Tuning a minibinder against a Lishizhenia sigma factor sensor

The binder covered a mostly helical surface on the ECF-type sigma factor sensor from Lishizhenia, where lysines, arginines and histidines surrounded patches of leucine, isoleucine and phenylalanine. Every structure and effect on binding here was a computed estimate, and none was measured.

Target sequence: MKYILITLLSIIAYTTSFAQGPHPDKRPSKAEHAKIEQLKRTYFSKELRLSKEDSIAFWPIYDDYSKQLKALHHSIKSKYRCKEDNTLTETEYKKLIQEIIVLEKKEVNLKAEFMLKIGETIGYEKALKLPCLEHEFRKKLLAELKTRKKY

Starting binder, 67 residues: SLEEEIDEVLEIISTDEARRFLYLLAYDSGEFDEDIDGEIFDQFYGKLSRSELRDQLFDALDEDDFQ

Backbone model:
Amino acid sequence: MKYILITLLSIIAYTTSFAQGPHPDKRPSKAEHAKIEQLKRTYFSKELRLSKEDSIAFWPIYDDYSKQLKALHHSIKSKYRCKEDNTLTETEYKKLIQEIIVLEKKEVNLKAEFMLKIGETIGYEKALKLPCLEHEFRKKLLAELKTRKKY
Amino acid sequence: SLEEEIDEVLEIISTDEARRFLYLLAYDSGEFDEDIDGEIFDQFYGKLSRSELRDQLFDALDEDDFQ
């Protein structure tokens, strides 16, 4: 409750207080990423009621999936030509579309394999809750920001 | 509602803070890797208006899309 608000405010306040001569496009630091990851681990372990043993088995699988998903999304983004006009032939554009479709199918398989592996590790009921917990976590971060300046 | 919550937050944080929050949400959801997608994030989100950031925050947080 208060601890997530305090942590998130510290991250935001830290970046704004060090931005003397601000860089509008400055991205979050490695420390800010680590804090969000730590908050997520605490939240998921609590909400899924993970035992110590389940948590030890769960997080390497989750982290590996997250890494593969990010790499896959990067590959897909690299194939779009949103800001380019007439730089390729029609045949080459068709090939890019076909490659994107292959990668999107790979994403579906990656998610399916992940969900089944988590189910085998911590139980399928808990595995099925993960998509909802992902969304609830991000909304919780929004709610913590909302209370930042009311007090 | 989600729209109301986002609007309340945008009244109390700067546009730059909203952009950093969107980055963290995109990172958390797997859309961006901080090591390889930073330049792409700057190009896509770096010049978004407050209104455009509002729309992106809604899309990132919408419960109907949790894939």

Each variant was compared with its parent, the best design up to that point. Swaps always refer to the binder.

The first variant, with Ile12 to Leu and Asp37 to Met, was predicted to grip the target less tightly. Leu12, in helix 1, added the target's Lys150 to its neighbors Lys146 and Lys149. In a loop, however, Met37 gave up aspartate's hydrogen bond to target His74 and salt bridge to Lys77, plausibly the costlier change.

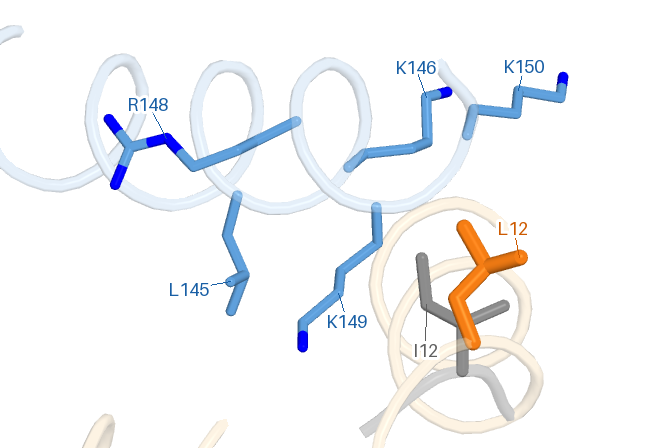
Ile12 to Leu near Lys146, Lys149 and Lys150, with the old side chain gray, the new one orange and target residues blue. Throughout, dashed lines are the polar contacts of just the one model drawn; the description keeps to bonds found in a majority of the models.

Under Asp65 to Ala and Phe66 to Leu, predicted binding was preserved, and the parent stayed. Neither residue at 65 held the target, while Leu66 kept the tail against target Pro131 and His135 and added Cys132.

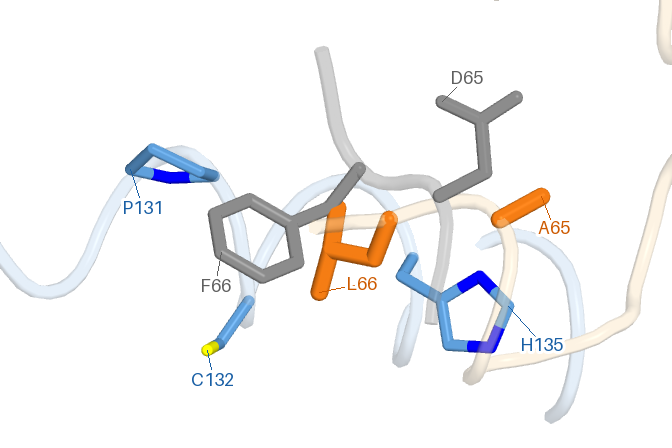
Phe66 to Leu and Asp65 to Ala, with target Pro131, Cys132 and His135.

Against the parent, Gln43 to Glu with Glu63 to Met was modelled as stronger and took its place. Met63 traded a salt bridge with target Lys139 for contact with His135. Glu43, in helix 3, made no lasting contact, though its charge may have suited this basic target. Either swap could have been responsible.

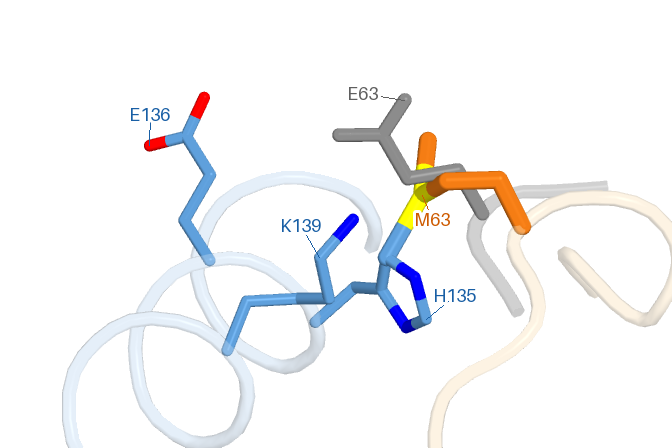
Glu63 to Met, with target His135, Glu136 and Lys139.

The form with Arg19 to Ile and Arg20 to Gln, both in helix 2, had a looser predicted grip. Ile19 removed a positive charge near target Lys26, and Gln20 left Lys26 but hydrogen-bonded to Glu32. These reasonable-looking trades did not explain the decline, although binder Glu17 lost a salt bridge elsewhere.

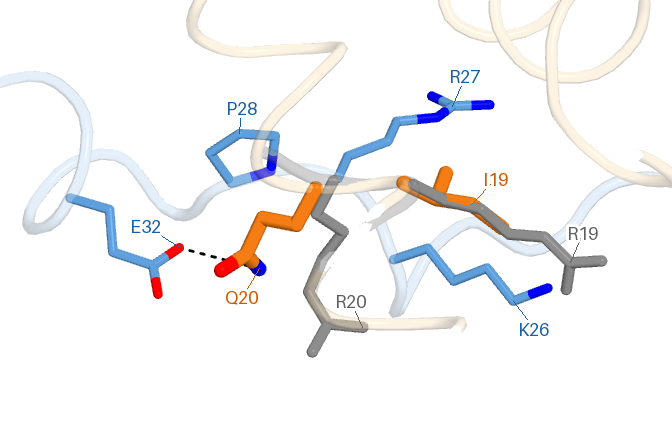
Arg19 to Ile and Arg20 to Gln near target Lys26, Pro28 and Glu32, with the old binder overlaid on the new pose.

With Glu8 to His, Phe41 to Met and Glu43 to Arg, computed binding was impaired. His8 still touched target Lys146, but Met41 lost the ring's contacts with the target's Lys26, Arg27 and Pro28 loop. Arg43 also put positive charge near target Lys83, a likely repulsion.

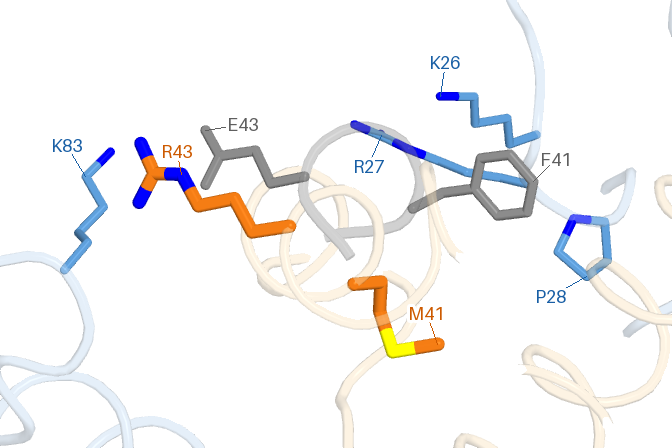
Phe41 to Met and Glu43 to Arg, with target Lys26, Arg27, Pro28 and Lys83.

Leu2 to Phe, Glu43 to Gln and Met63 to Leu came out far weaker than the parent in the prediction. Phe2 settled against target Lys139, but branched Leu63 only grazed His135, where methionine had rested. Position 43 lost its negative charge, and binder Arg20 left target Lys26 and Pro28. No single cause stood out.

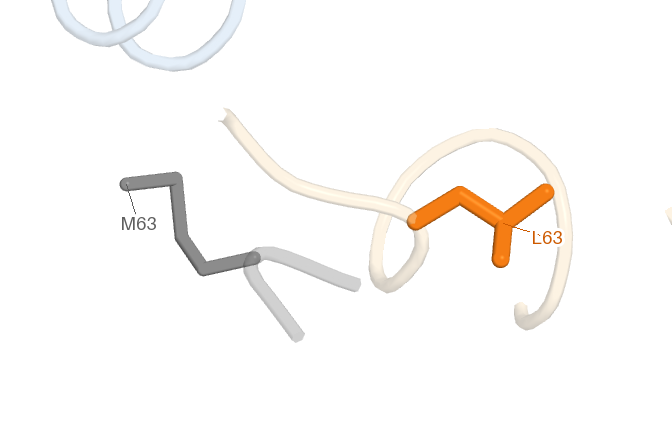
Met63 to Leu, with the old binder overlaid on the new pose and no target residue near enough to draw.

The form carrying Asp28 to Ala and Phe32 to Ile was predicted to hold more tightly and became the parent. Asp28, in helix 2, had formed salt bridges with target Lys40 and Arg138, but also sat near Glu134 and against Phe137. Alanine kept the Phe137 contact and made a backbone hydrogen bond to Lys40 as the binder repositioned. This partly greasy site may have preferred an uncharged residue, though Ile32, which only brushed the target, could have contributed.

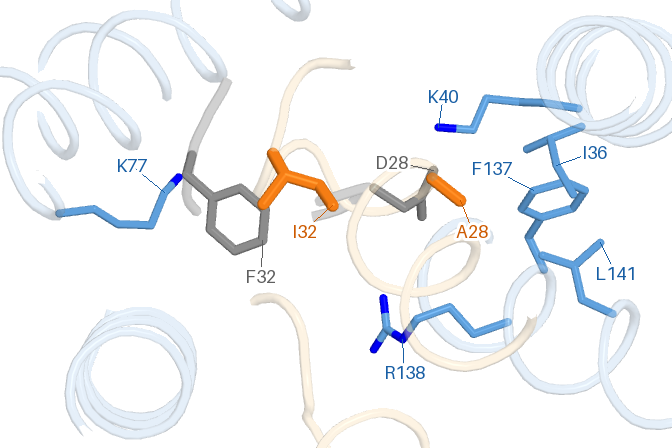
Asp28 to Ala and Phe32 to Ile, with target Lys40, Lys77, Phe137 and Arg138.

Predicted binding improved under Ile12 to Leu, Ala28 to Val and Ala60 to Val, and all three were carried forward. The larger Val28 reached target Ile36 as well as Lys40 and Phe137, apparently filling the site better. Leu12 spanned target Lys146, Lys149 and Lys150, where isoleucine had met only Lys149. Val60 kept a backbone hydrogen bond to Arg138. Leucine's return in a successful variant pointed to Met37 as the earlier problem.

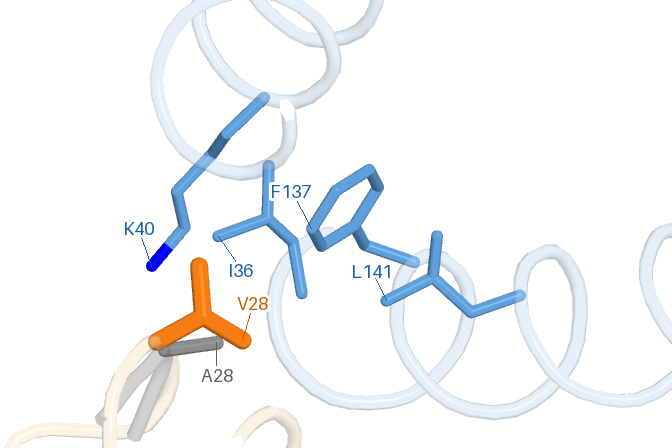
Ala28 to Val among target Ile36, Lys40, Phe137 and Leu141.

Compared with that parent, Leu12 to Lys with Glu31 to Ile was computed to be weaker. Lys12 replaced leucine's packing along the target lysines with a hydrogen bond to the Lys146 backbone, bringing positive charge into a positive patch. Ile31 retained its backbone bond to target Lys77 but shed a potentially helpful negative charge.

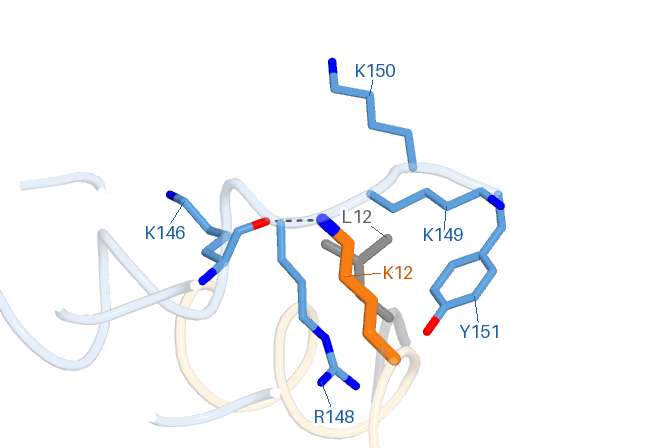
Leu12 to Lys beside target Lys146, Lys149 and Lys150.

The Leu24 to Ser and Ile36 to Val form gripped about as tightly in the model, so the parent remained. Ser24 exchanged contact with target Pro28 and Ile36 for a hydrogen bond to His33, perhaps an even trade. In the binder's central loop, Val36 lost target Ala71 but kept His74.

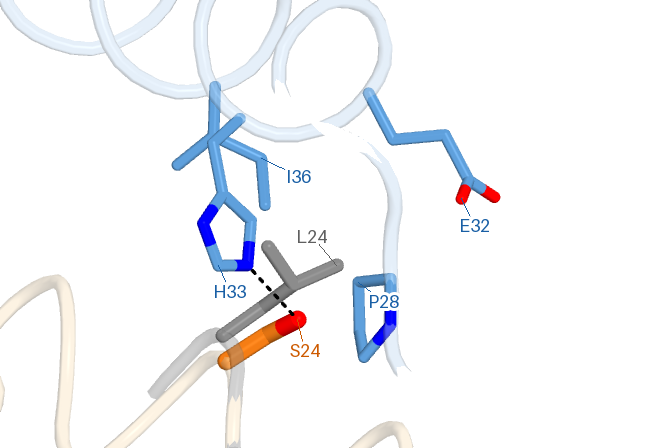
Leu24 to Ser near target Pro28, His33 and Ile36.

Under Leu61 to Pro and Asp62 to Ser, predicted binding was severely impaired. Leu61 had lain against target Arg138 and Leu142, whereas proline hardly reached Arg138. Position 62 was marginal either way. Proline probably disturbed the end of helix 4, since the binder moved and Met63 also lost Arg138.

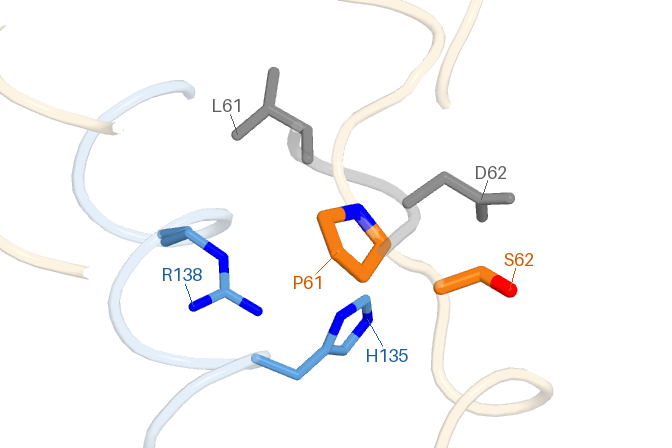
Leu61 to Pro and Asp62 to Ser near target His135 and Arg138, with the old binder overlaid on the new pose.

Ile6 to Val, Val9 to Lys and Tyr27 to Lys were together modelled as far weaker than the parent. Position 6 stayed peripheral. Val9 had nestled against target Leu142, Leu145 and Lys146, and lysine, despite new hydrogen bonds to the target backbone, seemed a poor fit for that greasy patch. Lys27 held target His33 but lost tyrosine's contact with Ile36 and hydrogen bond to Glu37.

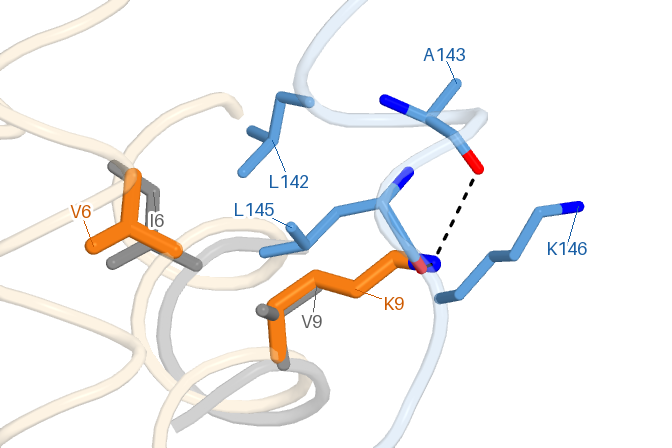
Val9 to Lys and Ile6 to Val, with target Leu142, Ala143, Leu145 and Lys146.

The form with Leu12 to Tyr, Asp33 to Trp and Glu39 to Lys had a much looser predicted hold. Tyr12 kept only target Lys149. Trp33 gained contacts with target Ala71 and His74, while position 39 remained out of contact. Losing two acids and adding a lysine may have outweighed those gains on so basic a surface.

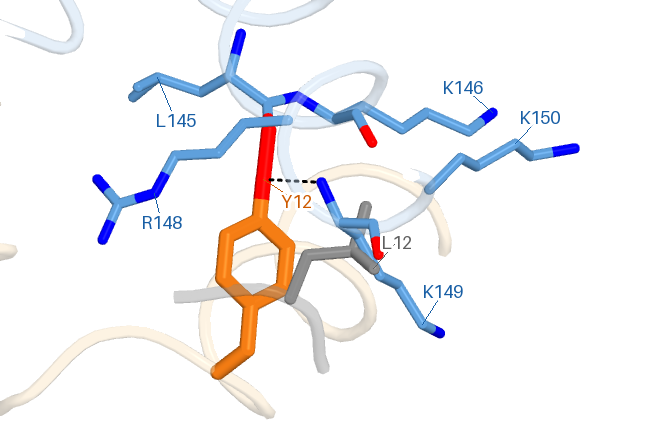
Leu12 to Tyr beside target Lys146, Lys149 and Lys150.

With Leu25 to Met and Lys47 to Glu, computed binding declined. Met25 touched target Arg138 and Leu141 just as leucine had, and position 47 stayed off the interface. Those contacts left the result unexplained, although binder Val28 and Phe41 each lost some packing.

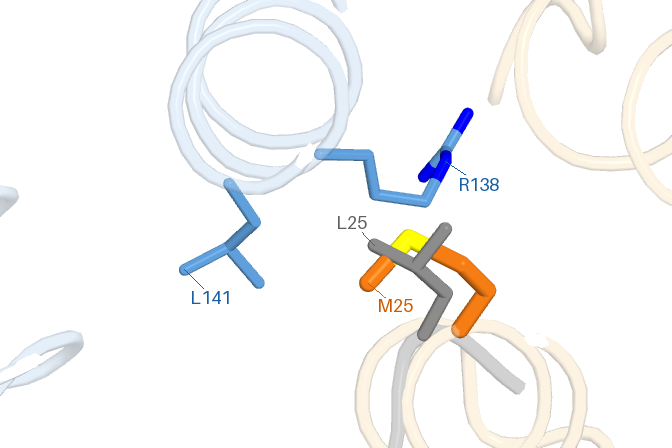
Leu25 to Met against target Arg138 and Leu141.

Relative to the parent, Phe21 to Arg with Glu31 to Arg was predicted to be far weaker. Phe21 had covered target Leu141, Leu142 and Leu145 from helix 2. Arginine gained a salt bridge to Glu144, but kept side-chain packing only with Leu145 and approached Arg148, likely a bad bargain. Arg31 retained the backbone bond to target Lys77 while reversing the charge beside it.

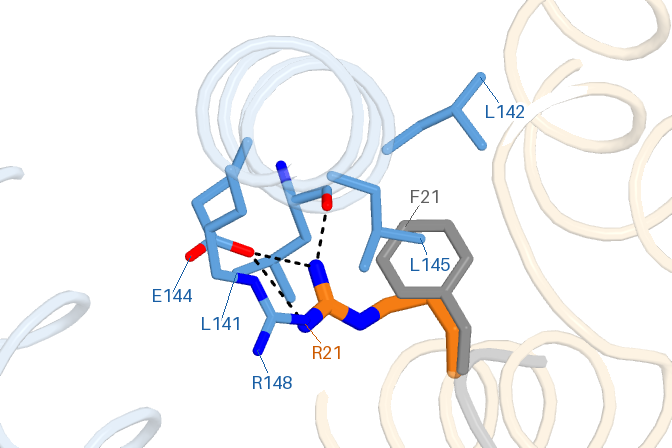
Phe21 to Arg, with target Leu141, Leu142, Glu144, Leu145 and Arg148.

The Ile13 to Glu and Glu34 to Tyr form was expected to grip far less tightly. Glu13, just past helix 1, gained salt bridges to target Arg148 and Lys149, and Tyr34 added Lys30 to its His33 contact. Neighboring Leu12, however, lost target Lys146 and Lys150, so the new bridges may have come at the expense of packing.

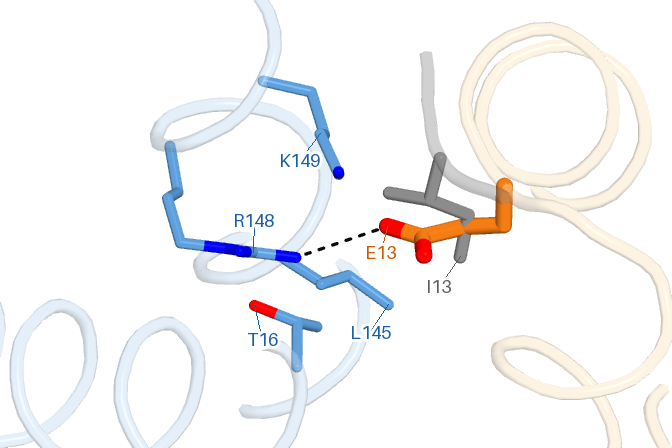
Ile13 to Glu near target Leu145, Arg148 and Lys149.

The best design was therefore the eighth variant, which combined Leu12, Val28, Ile32, Glu43, Val60 and Met63. It was predicted to bind far better than the start, with a confidently modelled interface.

Final binder: SLEEEIDEVLELISTDEARRFLYLLAYVSGEIDEDIDGEIFDEFYGKLSRSELRDQLFDVLDMDDFQ

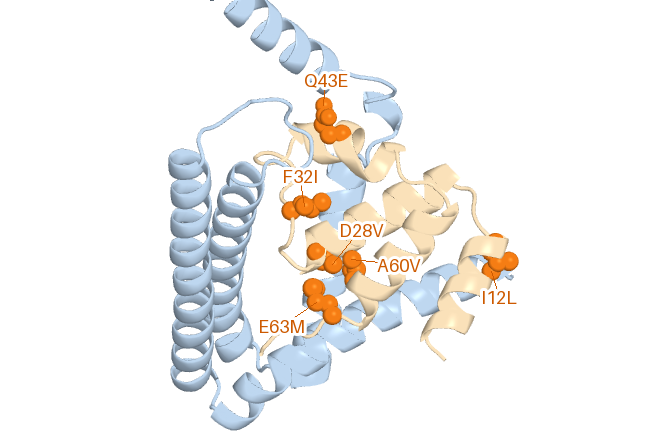
The final complex, with the target pale blue, the binder pale orange and side chains changed from the start as orange spheres.

The predictions favored a hydrophobic center, with binder Val9, Phe21, Leu25 and Leu61 covering the target's Leu141, Leu142 and Leu145 patch, and a compact nonpolar residue at 28 against Ile36 and Phe137. Around it, they favored leucine at 12 along the target lysines, aromatics at 27 and 41, methionine at 63, and aspartate at 37 facing His74 and Lys77. Positions 24, 36, 65 and 66 tolerated smaller side chains.

The predictions disfavored proline at 61 and new positive charges, especially at 9, 12 and 21, and extra salt bridges did not reliably make up for lost packing. Because the swaps always came in groups, these preferences remained inferences about individual positions.